# Designing a nanobody against tubulin-specific chaperone A

A glutamate sits midway along the site, on a helical face it shares with lysines and aliphatic side chains. That face belongs to tubulin-specific chaperone A from Smittium culicis, and the binder is a nanobody (VHH). All structures and binding changes here are computational predictions, with nothing measured at the bench.

Target sequence: MSSLKSLKIKSGSLSRLAKDKIVYIKESEQIKLKIDELVKNNADEWDIKKQREILEETLNMLPGCDKRIAVAHEDLSNLVVS

Starting nanobody: EVQLQESGGGLVQAGGSLRLSCAASGSSISGNNMGWYRQAPGKQREVVAVITSDGLAAYVDSVKGRFTISRDNAKNTVYLQMNSLKPEDTAVYYCNVLTVDLSRYGEWGKGTLVTVSS

This is the structural model for those sequences.
Amino acid sequence: MSSLKSLKIKSGSLSRLAKDKIVYIKESEQIKLKIDELVKNNADEWDIKKQREILEETLNMLPGCDKRIAVAHEDLSNLVVS
Amino acid sequence: EVQLQESGGGLVQAGGSLRLSCAASGSSISGNNMGWYRQAPGKQREVVAVITSDGLAAYVDSVKGRFTISRDNAKNTVYLQMNSLKPEDTAVYYCNVLTVDLSRYGEWGKGTLVTVSS
Repeated sequence: MSSLKSLKIKSGSLSRLAKDKIVYIKESEQIKLKIDELVKNNADEWDIKKQREILEETLNMLPGCDKRIAVAHEDLSNLVVS
Repeated sequence: EVQLQESGGGLVQAGGSLRLSCAASGSSISGNNMGWYRQAPGKQREVVAVITSDGLAAYVDSVKGRFTISRDNAKNTVYLQMNSLKPEDTAVYYCNVLTVDLSRYGEWGKGTLVTVSS
């Protein structure tokens, strides 16, 4: 009965979660390119290691995003099927 | 084992459009996230756009609203539609598969040259 309002809220939440995930993916690609340039330019190994750690941290955000998206998708699906 | 071939580049006047293609062979790319990248003369390679296996896309600010990344899994192909082209879009354009392997960074193909004249 407030199903339309609930549907709009849950759809918006899912859209925001999906956007967060794709932004992390884009950022990880930018870090990969930076590492490639540092390696090609024989940058200090400590600087390269730091960028690889940042890349790993960025990529480690993706499982959490996937879990939250899966929960949000399930909530939306249950509302639509009811 | 996936081999990627970029095509569709060329010379175009500012304001014009081009559609780049990234044809994959050897294996299906339907389960992979894909990206378009570019490298202008004397500059570092940069991300242009990424697309997930389920079709979500993100763009760098300089191309938002002008470029569209898309995929056709039946043709094993990724596209970059480039509209309202500017001279600063002049670059060699590359596609690649996004990997999560921290120890490997993708090997680049030859790319496709886009030249935008004023």

Numbering is sequential along each chain, with no antibody scheme applied. The glutamate is target E29, which hydrogen-bonds to the binder's framework residue Y37. Binder CDR2 lies over target A18, I22 and K26, while CDR3 reaches K32, L55 and L59. Each step edits the template, meaning the best design so far. Edited positions always belong to the binder.

## The CDR loops along the target helices

Step 1 combines N33I, L102Y and Y105F. In CDR1, N33 grazes target I25; in CDR3, L102 rests against target L55, E56 and L59, and Y105 against K32. The variant ranks far lower. It has no reliable placement on the target, and the cause cannot be assigned to any one edit.

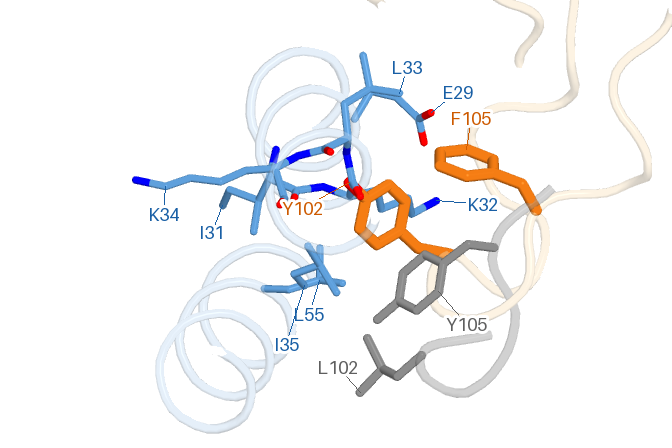
L102Y and Y105F laid onto the template's pose near target K32, L33 and L55, with old side chains gray, new ones orange and target residues blue. Here and below, any dashes link polar atoms that lie close in one sampled model; the discussion ignores those that don't recur across predictions.

Step 2 tries N33D, T52P and L102F. N33 and L102 start with the same contacts, and T52 in CDR2 brushes target I22 and I25. Predicted affinity is far lower, and the pose is uncertain. Proline could distort CDR2, or aspartate could be unwelcome at 33, but this combination cannot separate those explanations.

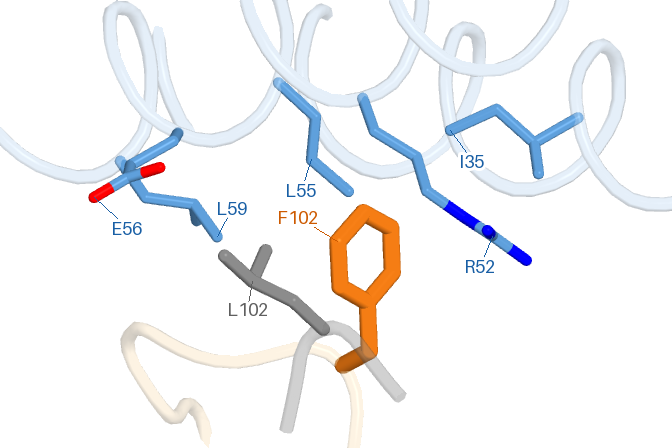
L102F beside target L55, E56 and L59.

Step 3 makes A57Y, at a CDR2 alanine that only skims target I22. This design is predicted to bind better and becomes the template. The tyrosine itself hardly meets I22 either, but binder L56 now leans on target K21 and I22, and Y59 gains a backbone hydrogen bond to K26. The benefit is probably indirect, through how the loop sits.

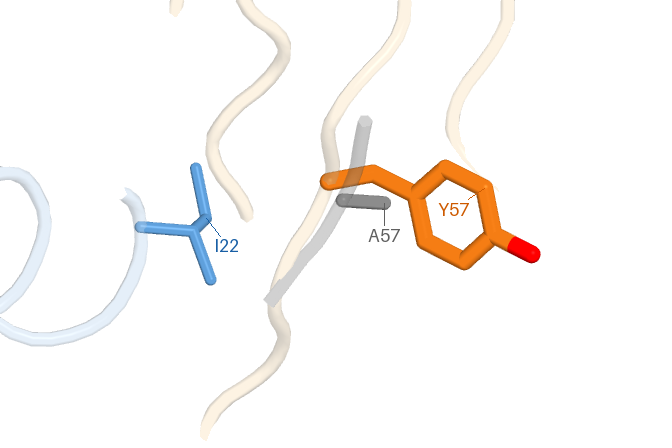
A57Y beside target I22.

Step 4 is Y105E. In this template, Y105 lies against target K32 and D36 and hydrogen-bonds to the backbone of K32 and L33. The result is a large predicted loss. The pose shifts, and the glutamate finds no lasting partner. Losing the ring's broad surface while bringing a negative charge toward D36 is a plausible cause.

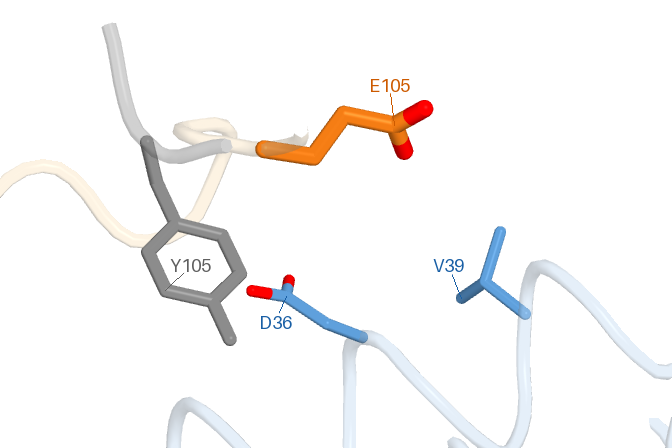
Y105E near target D36 and V39, with the old binder laid onto the new pose.

Step 5 pairs T52H with Y105H, replacing the threonine near target I22 and I25 and the tyrosine on K32 and D36. The pair is predicted to bind far worse, and no dependable complex emerges. Histidine offers less nonpolar surface than tyrosine and more bulk than threonine, so either edit could be responsible.

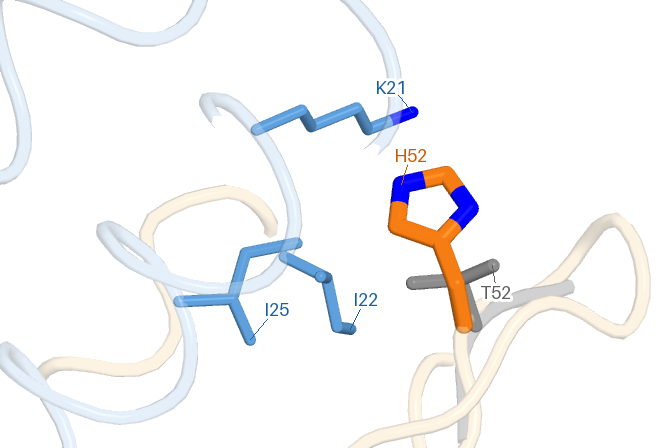
T52H laid onto the template's pose near target K21, I22 and I25.

Step 6 makes L98R, where the CDR3 leucine sits against target E29. It ranks far lower, with no clear binding orientation. Although arginine beside glutamate suggests a salt bridge, this spot probably has too little room or water for a long, charged side chain.

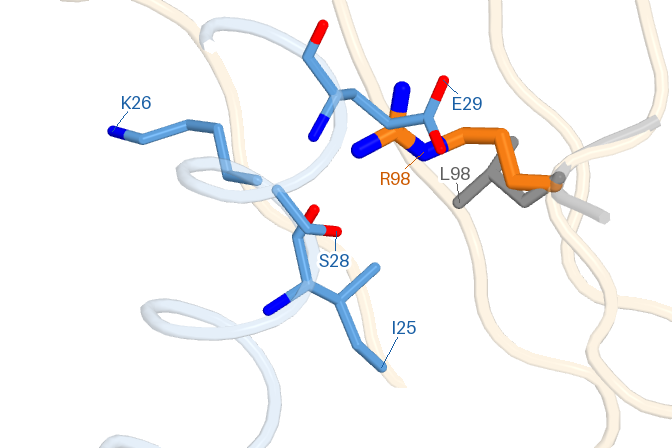
L98R laid onto the template's pose near target I25, K26, S28 and E29.

## CDR2 and CDR3 around the lysines

Step 7 brings together T52D, Y57A and Y105F. T52 lightly touches target I22 and I25, Y57 grazes I22, and Y105 has its packing and hydrogen bonds around K32. Predicted affinity is higher, so all three edits enter the template, returning 57 to alanine.

D52 now presses against target I22, the backbone of A57 hydrogen-bonds to K19, and F105 covers K32, L33 and D36. Binder A58 adds contact with V23, while L56 lets go of K21. No edit can claim the gain alone, but the tyrosine hydroxyl at 105 appears dispensable here.

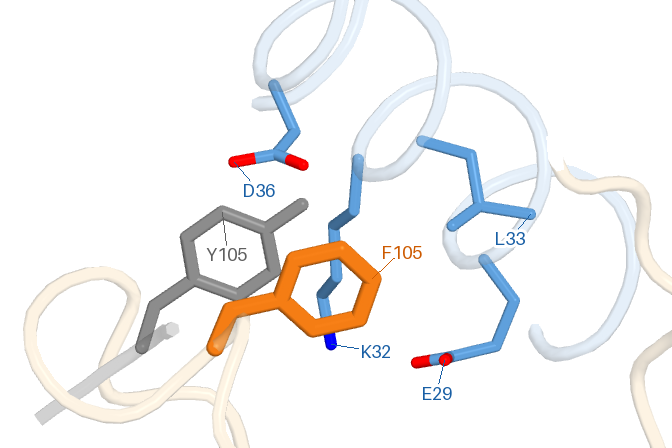
Y105F beside target E29, K32, L33 and D36.

Step 8 introduces N32Y, L56I and A58T. Binder N32 has no stable contact, L56 meets target A18 and I22, and A58 nestles against I22, V23 and K26. A large predicted loss follows, and the pose cannot be trusted. Two beta-branched residues may crowd CDR2 against the helix, though the CDR1 tyrosine could also be at fault.

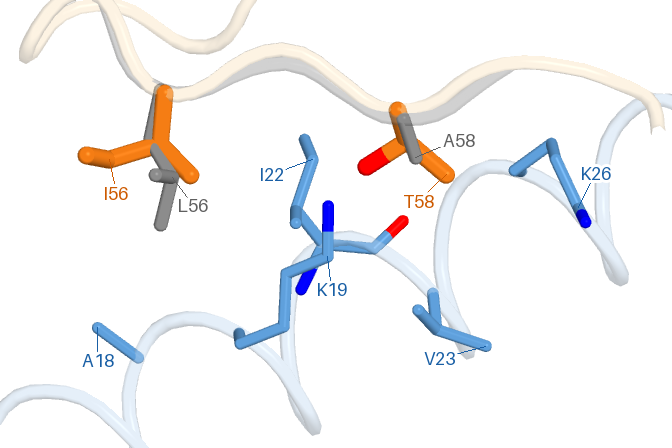
A58T and L56I laid onto the template's pose near target A18, K19, I22, V23 and K26.

Step 9 is T99N, at a CDR3 residue whose backbone hydrogen-bonds to target K32. The ranking is about the same, and the template stays. The asparagine only brushes K32, suggesting that little depends on the hydrogen bond at this position.

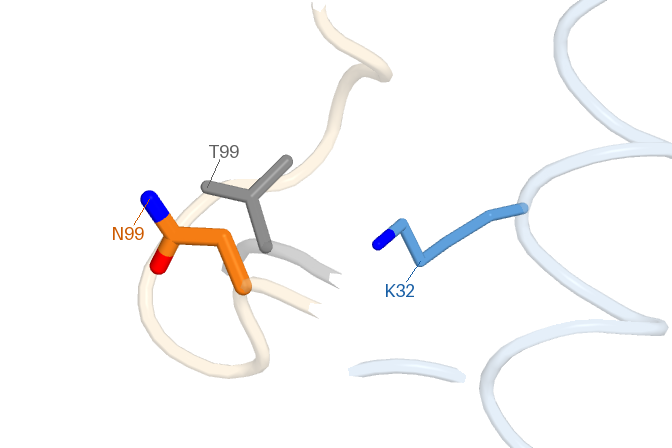
T99N beside target K32.

Step 10 combines A58D and L98F. A58 touches target I22, V23 and K26, and L98 touches E29. The design is predicted to bind worse, despite attractive new contacts. D58 forms salt bridges with target K19 and K26, F98 reaches I25, E29, L59 and L62, and binder V50 picks up I25.

However, the backbone bond from A57 to K19 disappears, as does the contact between position 58 and V23. Stripping water from the aspartate or fitting in the ring may cost more than the new contacts repay.

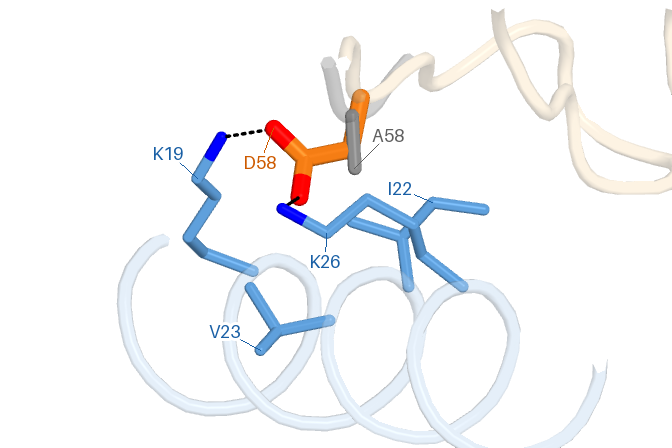
A58D beside target K19, I22, V23 and K26.

## The middle of the site and its flanks

Step 11 tests N33D alone, at the asparagine that skims target I25. Predicted affinity is far lower, and the binder has no convincing pose. So slight a contact does not explain this. The asparagine may support the binder's loops, or a charge may be poorly tolerated there. This edit could also account for the outcome of step 2.

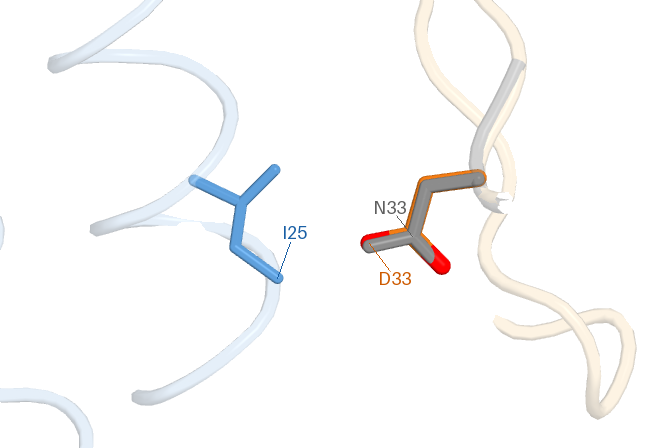
N33D laid onto the template's pose near target I25.

Step 12 applies N33L, L56Q and L98F. The old residues touch target I25 (lightly), A18 and I22, and E29, respectively. The variant ranks far lower, leaving no trustworthy contacts to inspect. Every replacement of N33 has now accompanied a large predicted loss, but the polar residue at 56 and the ring at 98 are suspects too.

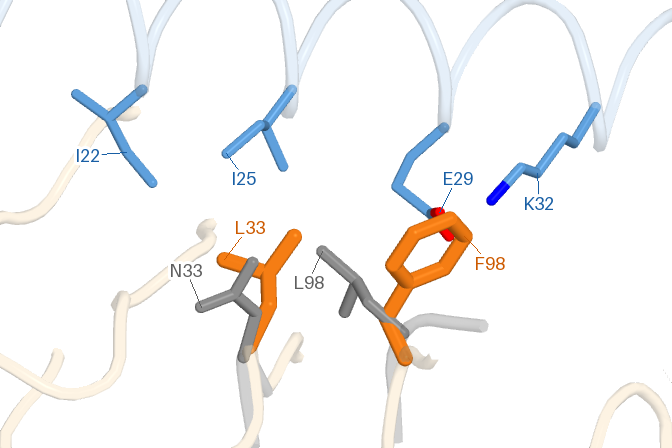
L98F and N33L laid onto the template's pose near target I22, I25, E29 and K32.

Step 13 pairs L56M with L98I, changing the leucine on target A18 and I22 and the one on E29. This gives a predicted gain, and both edits join the template. M56 keeps the old contacts and adds K19, while I98 adds I25. Flexible methionine may follow the helix surface more closely, and isoleucine may fill its space without crowding, but their contributions are not separated.

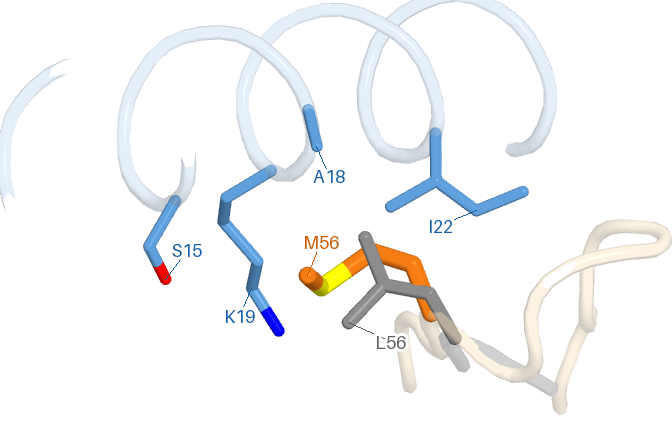
L56M beside target S15, A18, K19 and I22.

Step 14 makes A57G and T99L, at residues whose backbones hydrogen-bond to target K19 and K32, respectively. Predicted affinity is essentially unchanged, so neither is kept. G57 retains the K19 bond, which needs no side chain, while L99 has no persistent contact.

Binder L102 takes over a backbone bond to target K32 and trades packing against that lysine for L59. M56 exchanges I22 for S15. These rearrangements seem to balance out.

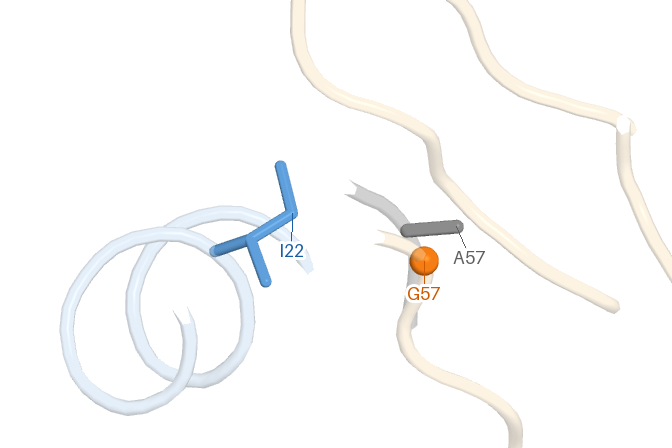
A57G beside target I22.

Step 15 tries I98Y and V100M in CDR3. I98 sits against target I25 and E29, and V100 just reaches L59. The pair is predicted to bind far worse, with no well-defined complex. Both side chains grow, so crowding is a reasonable guess, consistent with the other large residues tried at 98.

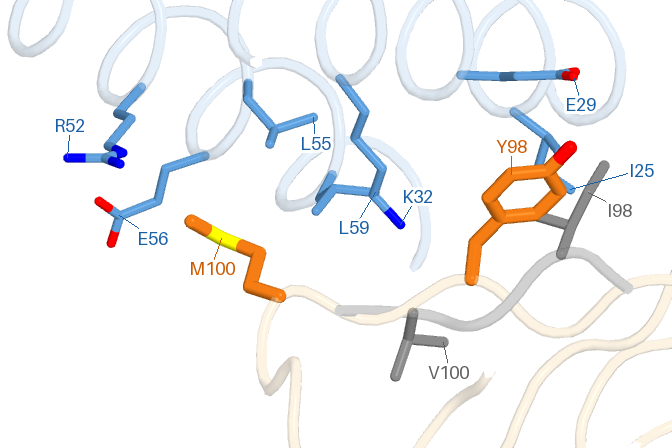
I98Y and V100M laid onto the template's pose near target I25, E29, K32, L55 and L59.

Step 16 tests L102F alone, where the leucine now contacts target K32 and L55. It ranks about level with the template, which is retained. F102 lies along target L55, E56 and L59, and binder V100 gains I25 and L62. This position seems to have room for a ring, without a clear reward for it.

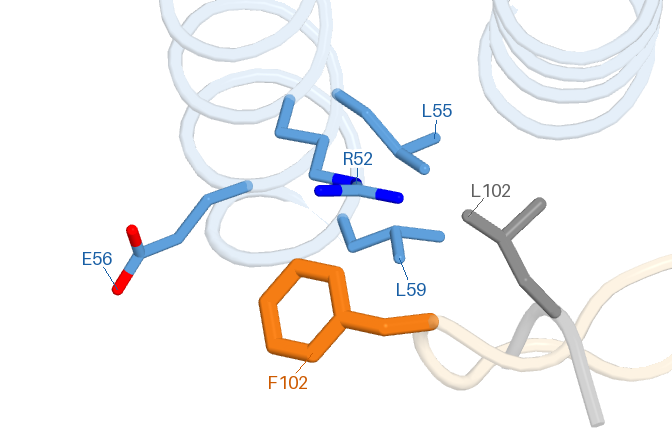
L102F near target R52, L55, E56 and L59, with the old binder laid onto the new pose.

## The whole interface

The best design is the one from step 13, carrying T52D, L56M, L98I and Y105F relative to the start. It ranks far higher than the starting nanobody, and its interface is predicted with confidence.

Final nanobody: EVQLQESGGGLVQAGGSLRLSCAASGSSISGNNMGWYRQAPGKQREVVAVIDSDGMAAYVDSVKGRFTISRDNAKNTVYLQMNSLKPEDTAVYYCNVITVDLSRFGEWGKGTLVTVSS

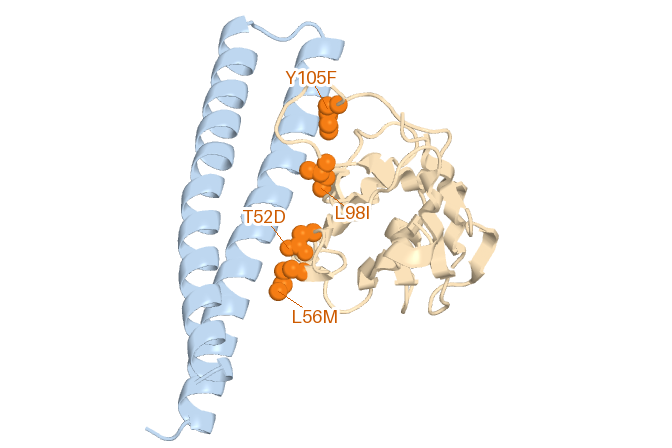
The final complex, with the target pale blue, the binder pale orange and side chains that differ from the start as orange spheres.

The predictions favor a largely nonpolar binder surface along the helix, supported by a few hydrogen bonds. Framework residues, all left unedited, supply part of it: Y37 bonds to target E29, V47 meets E29 and Q30, R45 and W108 flank L33, and Q44 touches E37.

Around target A18 to K26, the favored CDR2 has V50, aspartate at 52, methionine at 56 and alanine at 58, with the backbone of 57 bonding to K19. In CDR3, the predictions favor a medium-sized aliphatic residue at 98 against target I25 and E29, and phenylalanine at 105 across K32, L33 and D36. Several of these preferences rest on combined edits. Position 102 accepts leucine or phenylalanine by target L55, and 99 appears tolerant.

The predictions argue against replacing binder N33, putting arginine at 98 or putting glutamate at 105. Less directly, they discourage aromatic rings at 98 and anything larger than alanine at 58, even when it offers salt bridges to the target's lysines.